# Mutating an antibody Fv against an Ada metal-binding domain

The target, from an Ada DNA repair metal-binding domain-containing protein: MTPARTYTLLSAAGSYSSTTPGTLGGHRRSRIYGRLDCPSALRAIARGGYVQHRVFFADESTAVEAGYRPCGVCMREAYAAWKRAAR

The starting Fv: VH: QVQLVESGGGVVQPGRSLRLSCAASGFTFSDYFMHWVRQAPGKGLEWVALIIFDNGIKYYSDSVKGRFTISRDNSKNTLYLQLKSLRPDDTAVYYCVGQDAYSTGSFDFHWGQGTLVTVSS VL: DIQMTQSPSSLSASIGDRVTITCRASRHIEDDLNWYQHKPGRAPKLLIYEASKLHAGVPSRFSGSGSGTDFTFTISSLQPEDFATYYCQQMVSTPWAFGGGTKVDIK

Predicted starting complex, target first:
């Protein structure tokens, strides 16, 4: 039996341990969140500089509450709504 | 105990194909980005390919692009490398390498023991 | 792509000597650099990660320093089991770039 692992997730209150991996990823400098399989994020990870700033969220509401905005590539509808609200 | 065990290496003629396998145990395989790295006789280490998660995103070195295919089966904890159109300069020990997708920064990777591929007439 | 220039390509030293190996990156890579020991017939063994952090179980005679583009790996007192080839590796992006390696022979 593979030992259970823990994951470091982020919330508005800070980092915490979870037995469940995050469902979304984020970049703590740009404050952008998105899907774990976002092509832009994965390309950035593969090309460098992104990994050391990567954070993980349990869900979208947690990411938003932590002050992150949706990715314009992989969260197009949410980003469009966010952009409209920012006007 | 963390283990990565490569298999499928052997001696083949130029132009032929091989499939390498890497069996993983002792860690959550689906949490890892998986790489192949090779070392030709008397040469340094050369990165070959990367597969990110189960979603089919793959990257290849220019030396193997179009000829090699990386794949994985998370239900079997196994990584694969399909080597086609083999050339003598593909002769190398091929290593399976695991990179934790849920960590930040560069730290502990898991390396296999390697499997030897020899391409000769 | 990031190129790693490692020097020297080989060296000979006596047991107890201080050994120093350098790597230079073609681009700024912060501290995202690993050092490996590789012995024939074995998998590469991680010694140093994040340029200066000692991996678990690695003897304290091994150390690393540097950031940005210039990095140094040191064995403070060479032991017989340290006969190996050493590699630096940038960990910023694929393609991963390895230094050309430094073969350390015990005289």
């Amino acid at each position: 039996m593979t030992p259970a692992r823990t994951y470091t997730l982020l919330s508005a209150a800070g980092s915490y341990s979870s037995t469940t991996p995050g469902t979304l990823g984020g970049h703590r400098r740009s404050r952008i969140y998105g899907r774990l399989d976002c092509p832009s994020a994965l390309r950035a990870i593969a090309r460098g500089g992104y990994v050391q700033h990567r954070v993980f969220f349990a869900d979208e509401s947690t990411a938003v509450e932590a002050g992150y905005r949706p990715c314009g590539v992989c969260m197009r509808e949410a980003y469009a709504a966010w952009k409209r609200a920012a006007r | 105990q963390v283990q990565l065990v490569e298999s499928g290496g052997g001696v083949v003629q130029p132009g032929r194909s091989l499939r390498l396998s890497c069996a993983a145990s002792g860690f959550t395989f689906s949490d890892y980005f998986m790489h192949w790295v090779r070392q030709a006789p008397g040469k340094g280490l050369e990165w070959v390919a990367l597969i990110i998660f189960d979603n089919g995103i793959k990257y290849y070195s220019d030396s193997v692009k179009g000829r090699f295919t990386i794949s994985r089966d998370n239900s079997k904890n196994t990584l694969y490398l399909q080597l086609k159109s083999l050339r003598p300069d593909d002769t190398a020990v091929y290593y399976c390498v695991g990179q934790d997708a849920y960590s930040t920064g560069s730290f502990d990777f898991h390396w296999g023991q390697g499997t030897l591929v020899t391409v000769s007439s | 792509d990031i190129q790693m220039t490692q020097s020297p390509s080989s060296l000979s030293a006596s047991i107890g000597d201080r050994v120093t190996i350098t790597c230079r990156a073609s681009r700024h890579i912060e501290d995202d650099l690993n050092w490996y020991q590789h012995k024939p017939g074995r998998a590469p063994k991680l010694l140093i990660y994040e340029a200066s952090k000692l991996h678990a179980g690695v003897p304290s005679r091994f150390s690393g320093s540097g950031s940005g583009t210039d990095f140094t790996f040191t064995i403070s007192s060479l032991q017989p089991e340290d006969f190996a080839t050493y590699y630096c590796q940038q960990m910023v992006s694929t393609p991963w770039a390895f230094g050309g390696g430094t073969k350390v022979d015990i005289k």

Heavy and light chain residues carry H: and L:, while target residues have no prefix. Numbering is sequential along each chain, not an antibody scheme. Binding was never measured, so every structure and outcome here is a computed prediction.

The starting site had two patches. In one, H:Asp31 and H:Asp100 formed salt bridges with Arg5, H:Asp31 hydrogen-bonded to Tyr7, and H:Tyr102 lay against Tyr7, Pro21 and Phe56. In the other, CDR-H2 covered Leu42 and Ala46 on a helix, while CDR-L3 met Ala46, Arg47 and Gly48. Each trial mutated the incumbent, the best design so far.

## 1. H:T104Y

H:T104Y came out behind the starting design in the prediction. The threonine, in CDR-H3, had only grazed Arg54, and the mutant could not be placed with confidence. The loop, as it then sat, may not have accommodated a ring.

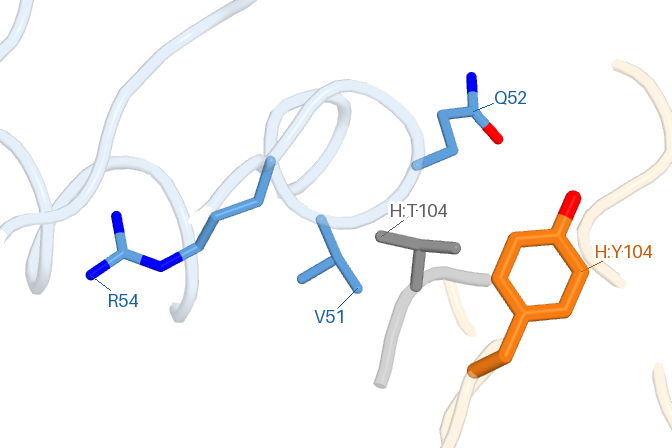
H:T104Y laid onto the earlier pose near Val51, Gln52 and Arg54, with the old side chain gray, the new one orange and target residues blue. In every panel, a dashed line is a polar contact in that particular model; the text follows the consensus of the predictions, so the two can differ.

## 2. H:Y102L and L:V92A

With H:Y102L and L:V92A, the prediction put the variant behind. Both shrank side chains that had touched the target, H:Tyr102 at Tyr7, Pro21 and Phe56, and L:Val92 at Gly48. Lost packing was a plausible cause, but no reliable pose emerged to show it.

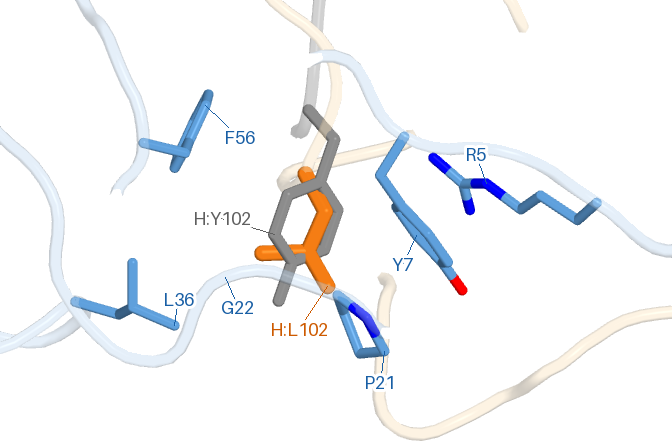
H:Y102L near Tyr7, Pro21 and Phe56.

## 3. H:N55T, H:T104I and L:D32H

Together, H:N55T, H:T104I and L:D32H finished behind the incumbent. H:Asn55 had no consistent partner, while H:Thr104 and L:Asp32 only brushed Arg54 and Gln52, respectively. Such faint contacts did not explain the result, and the new pose was uncertain.

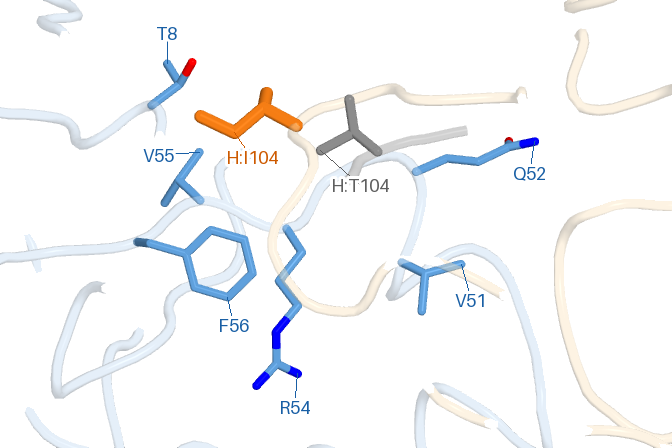
H:T104I near Thr8, Arg54 and Val55.

## 4. H:Y59F and H:Y102M

H:Y59F with H:Y102M came out far ahead in the prediction, and both were carried forward. Without its hydroxyl, the ring at H:59 kept Ala46 and added Arg47. H:Met102 held Tyr7 and Phe56 but gave up Pro21.

Elsewhere, H:Phe33 picked up Ala46 and L:Ser93 stopped packing against Arg47. H:Ser103 hydrogen-bonded to the backbone of Thr8, and H:Thr104 paired with that strand residue main chain to main chain. The flexible methionine may have let CDR-H3 settle against the strand, although neither mutation was tested alone.

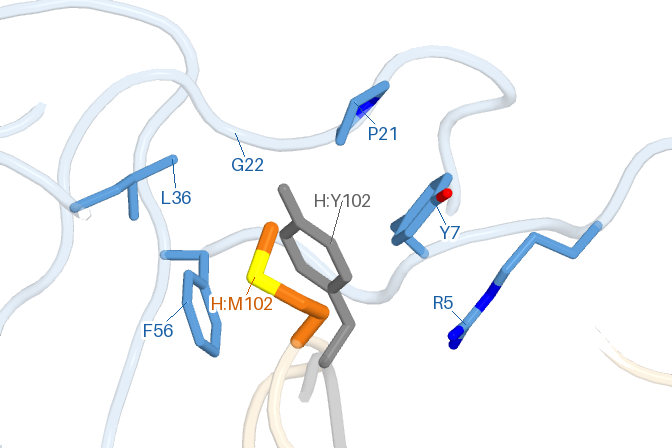
H:Y102M near Tyr7, Pro21 and Phe56.

## 5. H:M102W, H:S103E and L:M91N

The combination of H:M102W, H:S103E and L:M91N fell far behind, with no dependable pose. It put a bulky indole where methionine had met Tyr7 and Phe56, and a long acid where serine had bonded to Thr8. Either could have unseated CDR-H3, though replacing L:Met91, whose backbone had bonded to Gln52, may also have mattered.

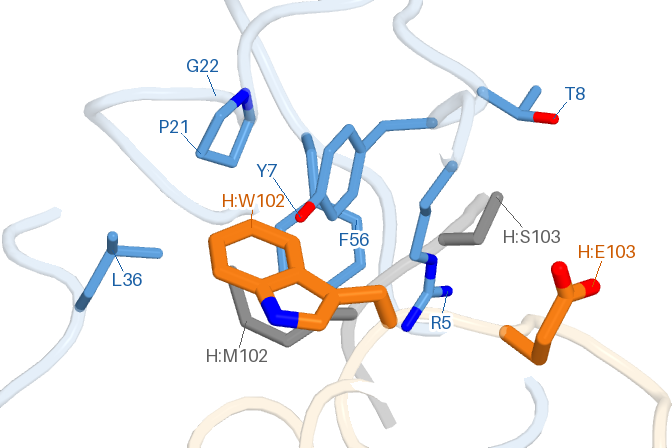
H:M102W and H:S103E near Tyr7, Thr8 and Phe56.

## 6. H:D31F

On its own, H:D31F came out far behind in the prediction. This CDR-H1 aspartate had paired with Arg5, and both hydrogen-bonded to and packed on Tyr7. Phenylalanine can supply neither the charge nor the hydrogen bond, which probably explained why the complex could no longer be modelled confidently.

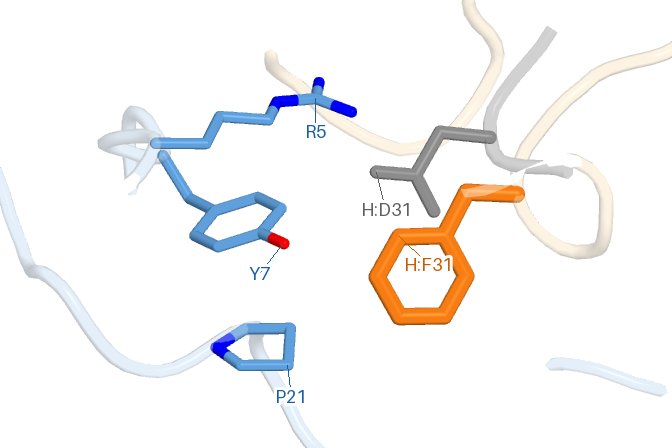
H:D31F near Arg5, Tyr7 and Pro21.

## 7. H:D100M and L:E30Y

H:D100M plus L:E30Y landed far behind the incumbent. Each traded a salt bridge for packing: H:Met100 lay on Arg5 and Tyr7, and L:Tyr30 on Arg29, formerly the glutamate's partner. H:Asp31 also lost its bridge to Arg5, while H:Phe33 left Ala46 and H:Phe53 left Leu42. Packing against these arginines seemed a poor substitute for pairing with their charge.

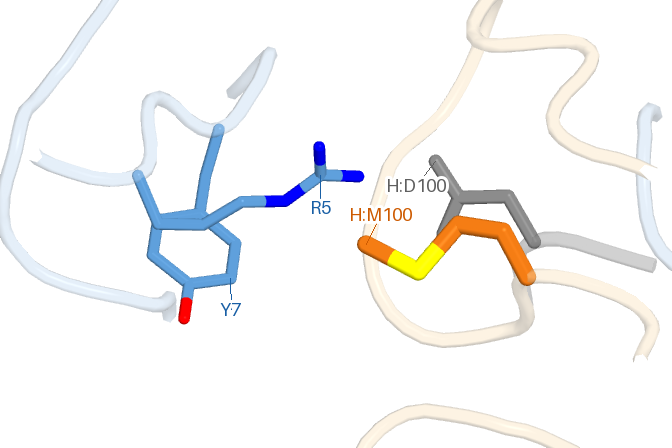
H:D100M near Arg5 and Tyr7.

## 8. L:E30D, L:M91Y and L:V92F

The prediction placed L:E30D, L:M91Y and L:V92F behind. The shorter acid at L:30 lost Arg29 and only skimmed Gln52. L:Tyr91 lost the backbone hydrogen bond to Gln52, and L:Phe92 merely rested on Gly49, where valine had made a main-chain bond. The larger rings may have displaced CDR-L3.

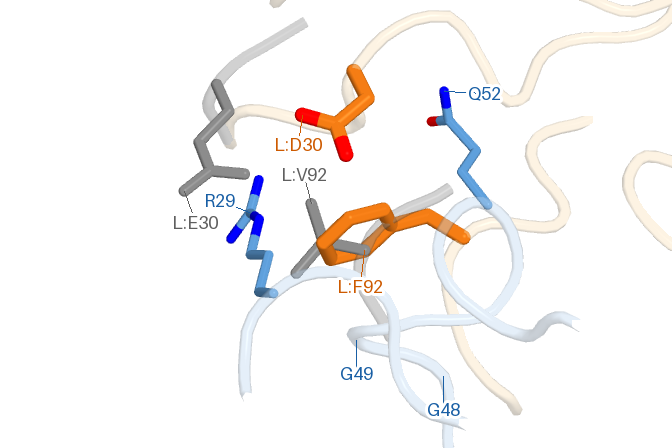
L:V92F and L:E30D near Arg29, Gly49 and Gln52.

## 9. L:S93G

L:S93G came out about level in the prediction and was not kept. Serine had packed on Gly48, whereas glycine made only glancing contact from Ala46 to Gly49. That side chain apparently contributed little.

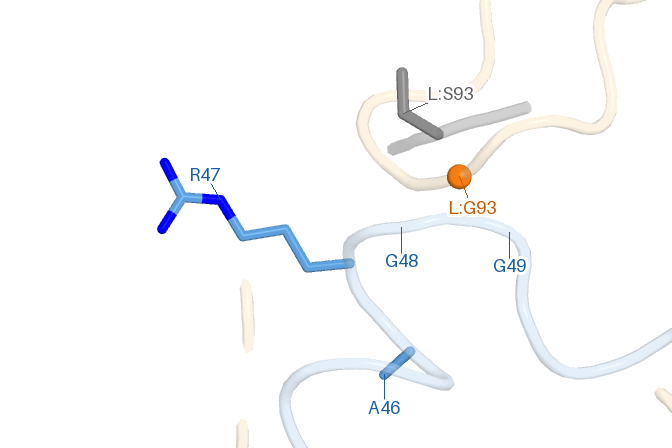
L:S93G near Ala46, Arg47, Gly48 and Gly49.

## 10. H:D31S, H:F33W and H:L50D

H:D31S, H:F33W and H:L50D left the variant far behind, without a trustworthy pose. They removed an acid from Arg5, enlarged the ring that had touched Ile45, Ala46 and Val51, and put a charge where leucine had covered Ala46. Burying a carboxylate against a methyl group is usually costly, but any of these changes could have been responsible.

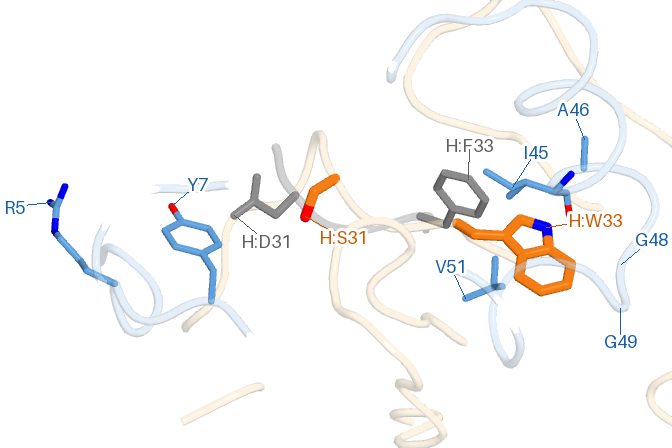
H:F33W and H:D31S near Arg5, Tyr7, Ala46 and Val51.

## 11. H:F59Y and L:T94S

Pairing H:F59Y with L:T94S put the design behind in the prediction. The restored tyrosine still packed on Ala46 and Arg47. L:Ser94, however, lost threonine's main-chain bond to Arg47, and L:Trp96 newly touched Gly48. Threonine's branching may have steadied the loop, though a cost from the tyrosine hydroxyl could not be excluded.

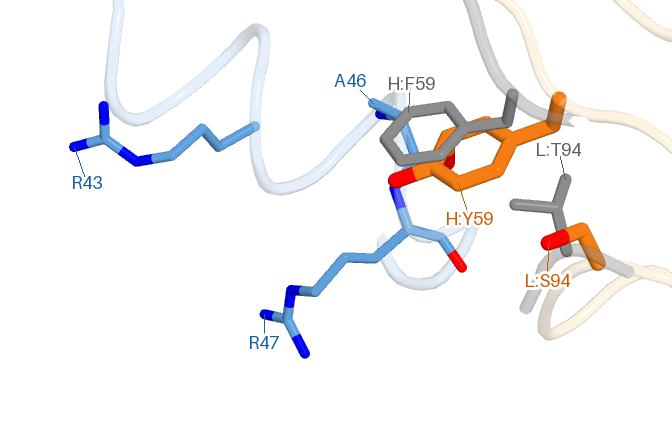
H:F59Y and L:T94S near Arg43, Ala46 and Arg47.

## 12. H:Q99L, H:S103T and H:G105V

The CDR-H3 mutations H:Q99L, H:S103T and H:G105V came out far behind. H:Gln99 had packed on Val51, H:Ser103 had bonded to Thr8, and H:Gly105 had lain lightly by Gln52 and Arg54. Threonine and valine restrict the backbone and might have distorted the loop, but the pose was too uncertain to tell.

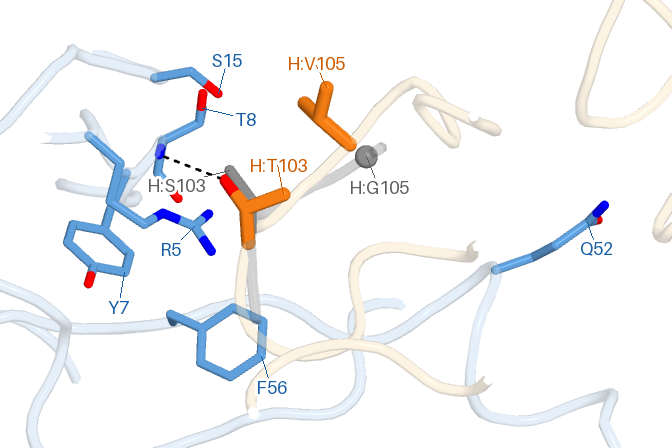
H:S103T and H:G105V near Thr8, Gln52 and Phe56.

## 13. H:F33L and H:D100E

Despite their conservative chemistry, H:F33L and H:D100E ended far behind in the prediction. One removed the ring from Ile45, Ala46 and Val51, and the other lengthened an acid paired with Arg5. No convincing pose remained, suggesting that shape or reach mattered at one or both positions.

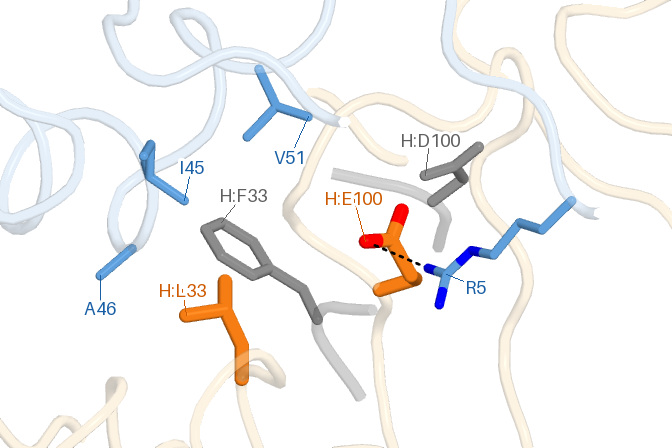
H:F33L and H:D100E near Arg5, Ile45, Ala46 and Val51.

## 14. H:T104Y

Tried again, H:T104Y came out ahead in the prediction and joined the incumbent. Tyrosine gave up threonine's side-chain bonds to the backbones of Thr8 and Phe56, but kept the main-chain bond to Thr8 and the packing on Thr8 and Val55. It also reached Arg28, packing against it and hydrogen-bonding to it.

The same mutation had fallen behind in trial 1. The mutations from trial 4 had since brought this position against Thr8, probably giving the ring a useful place to sit.

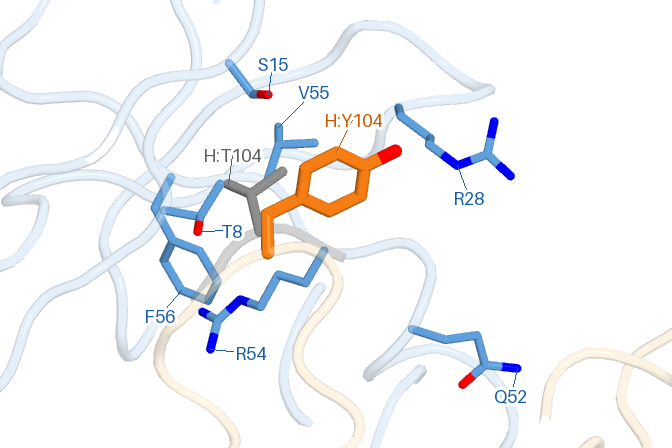
H:T104Y near Thr8, Arg28, Val55 and Phe56.

## 15. H:M102L and L:S93T

H:M102L with L:S93T dropped behind the new incumbent. Leucine touched Tyr7, Leu36 and Phe56, where methionine had by then touched only Tyr7. L:Thr93 kept the packing on Gly48 and added hydrogen bonds to the backbones of Arg47 and Gly48. The interface looked richer, so its contacts did not account for the outcome.

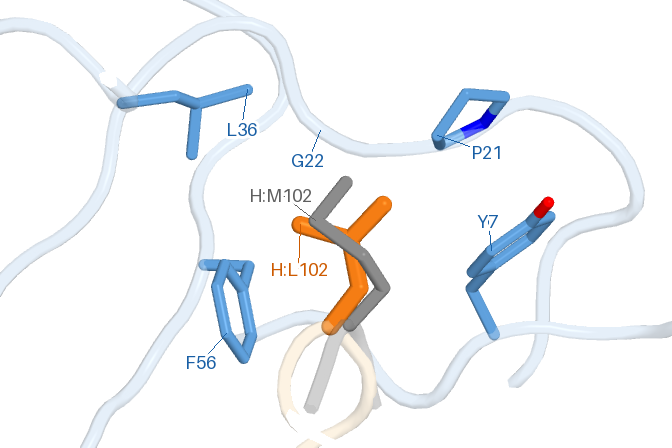
H:M102L near Tyr7, Leu36 and Phe56.

## 16. H:T28V, H:I57L and L:M91G

The prediction put H:T28V, H:I57L and L:M91G ahead, and all were kept. H:Val28 packed on Thr2 and Arg5, where threonine had only brushed Arg5. H:Leu57 kept Leu42 and added Arg43, which H:Phe59 now reached too. L:Gly91 lost the backbone bond to Gln52 and just grazed Gly49. Broader nonpolar packing may have outweighed that loss, but no mutation was isolated.

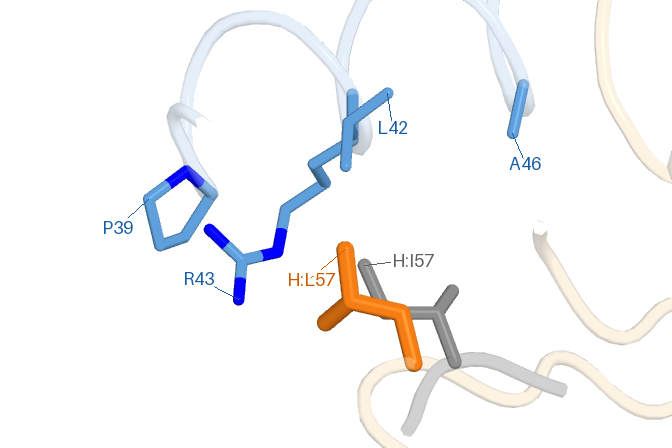
H:I57L near Pro39, Leu42, Arg43 and Ala46.

## The resulting design

The best design overall: VH: QVQLVESGGGVVQPGRSLRLSCAASGFVFSDYFMHWVRQAPGKGLEWVALIIFDNGLKFYSDSVKGRFTISRDNSKNTLYLQLKSLRPDDTAVYYCVGQDAMSYGSFDFHWGQGTLVTVSS VL: DIQMTQSPSSLSASIGDRVTITCRASRHIEDDLNWYQHKPGRAPKLLIYEASKLHAGVPSRFSGSGSGTDFTFTISSLQPEDFATYYCQQGVSTPWAFGGGTKVDIK

It carried H:T28V, H:I57L, H:Y59F, H:Y102M, H:T104Y and L:M91G, and came out far ahead of the start, with a confidently predicted interface.

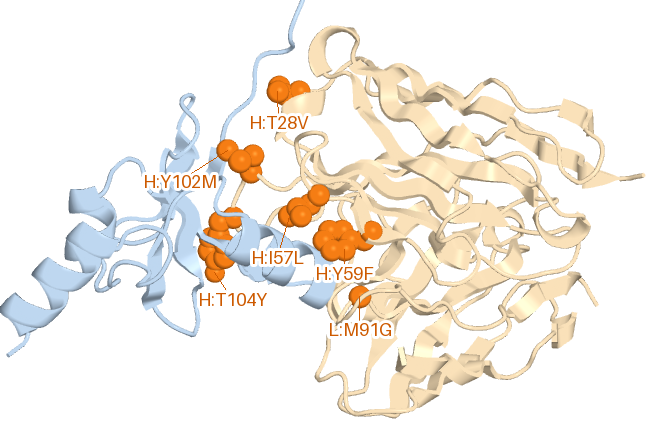
The final complex, with the target pale blue, the binder pale orange and side chains that differ from the start as orange spheres.

## What this target wants

The predictions favored aspartates at H:31 and H:100 facing Arg5, with the clearest evidence at H:31. Along the strand, they favored a flexible H:Met102 on Tyr7 and a small H:Ser103 bonded to Thr8. Once the loop lay there, they preferred a tyrosine at H:104 that reached Arg28.

On the helix around Leu42 and Ala46, the favored surface was nonpolar: H:Phe33, H:Leu50, H:Phe53, H:Leu57 and H:Phe59. CDR-L3 contributed through the main chain, with L:Val92 bonded to Gly49 and L:Thr94 to Arg47, while L:93 tolerated glycine.

The predictions argued against removing or lengthening the acids at Arg5, putting charge against Ala46, enlarging H:103, or crowding CDR-L3 with rings. Most of those warnings came from combined mutations, so they remain tentative for any single position.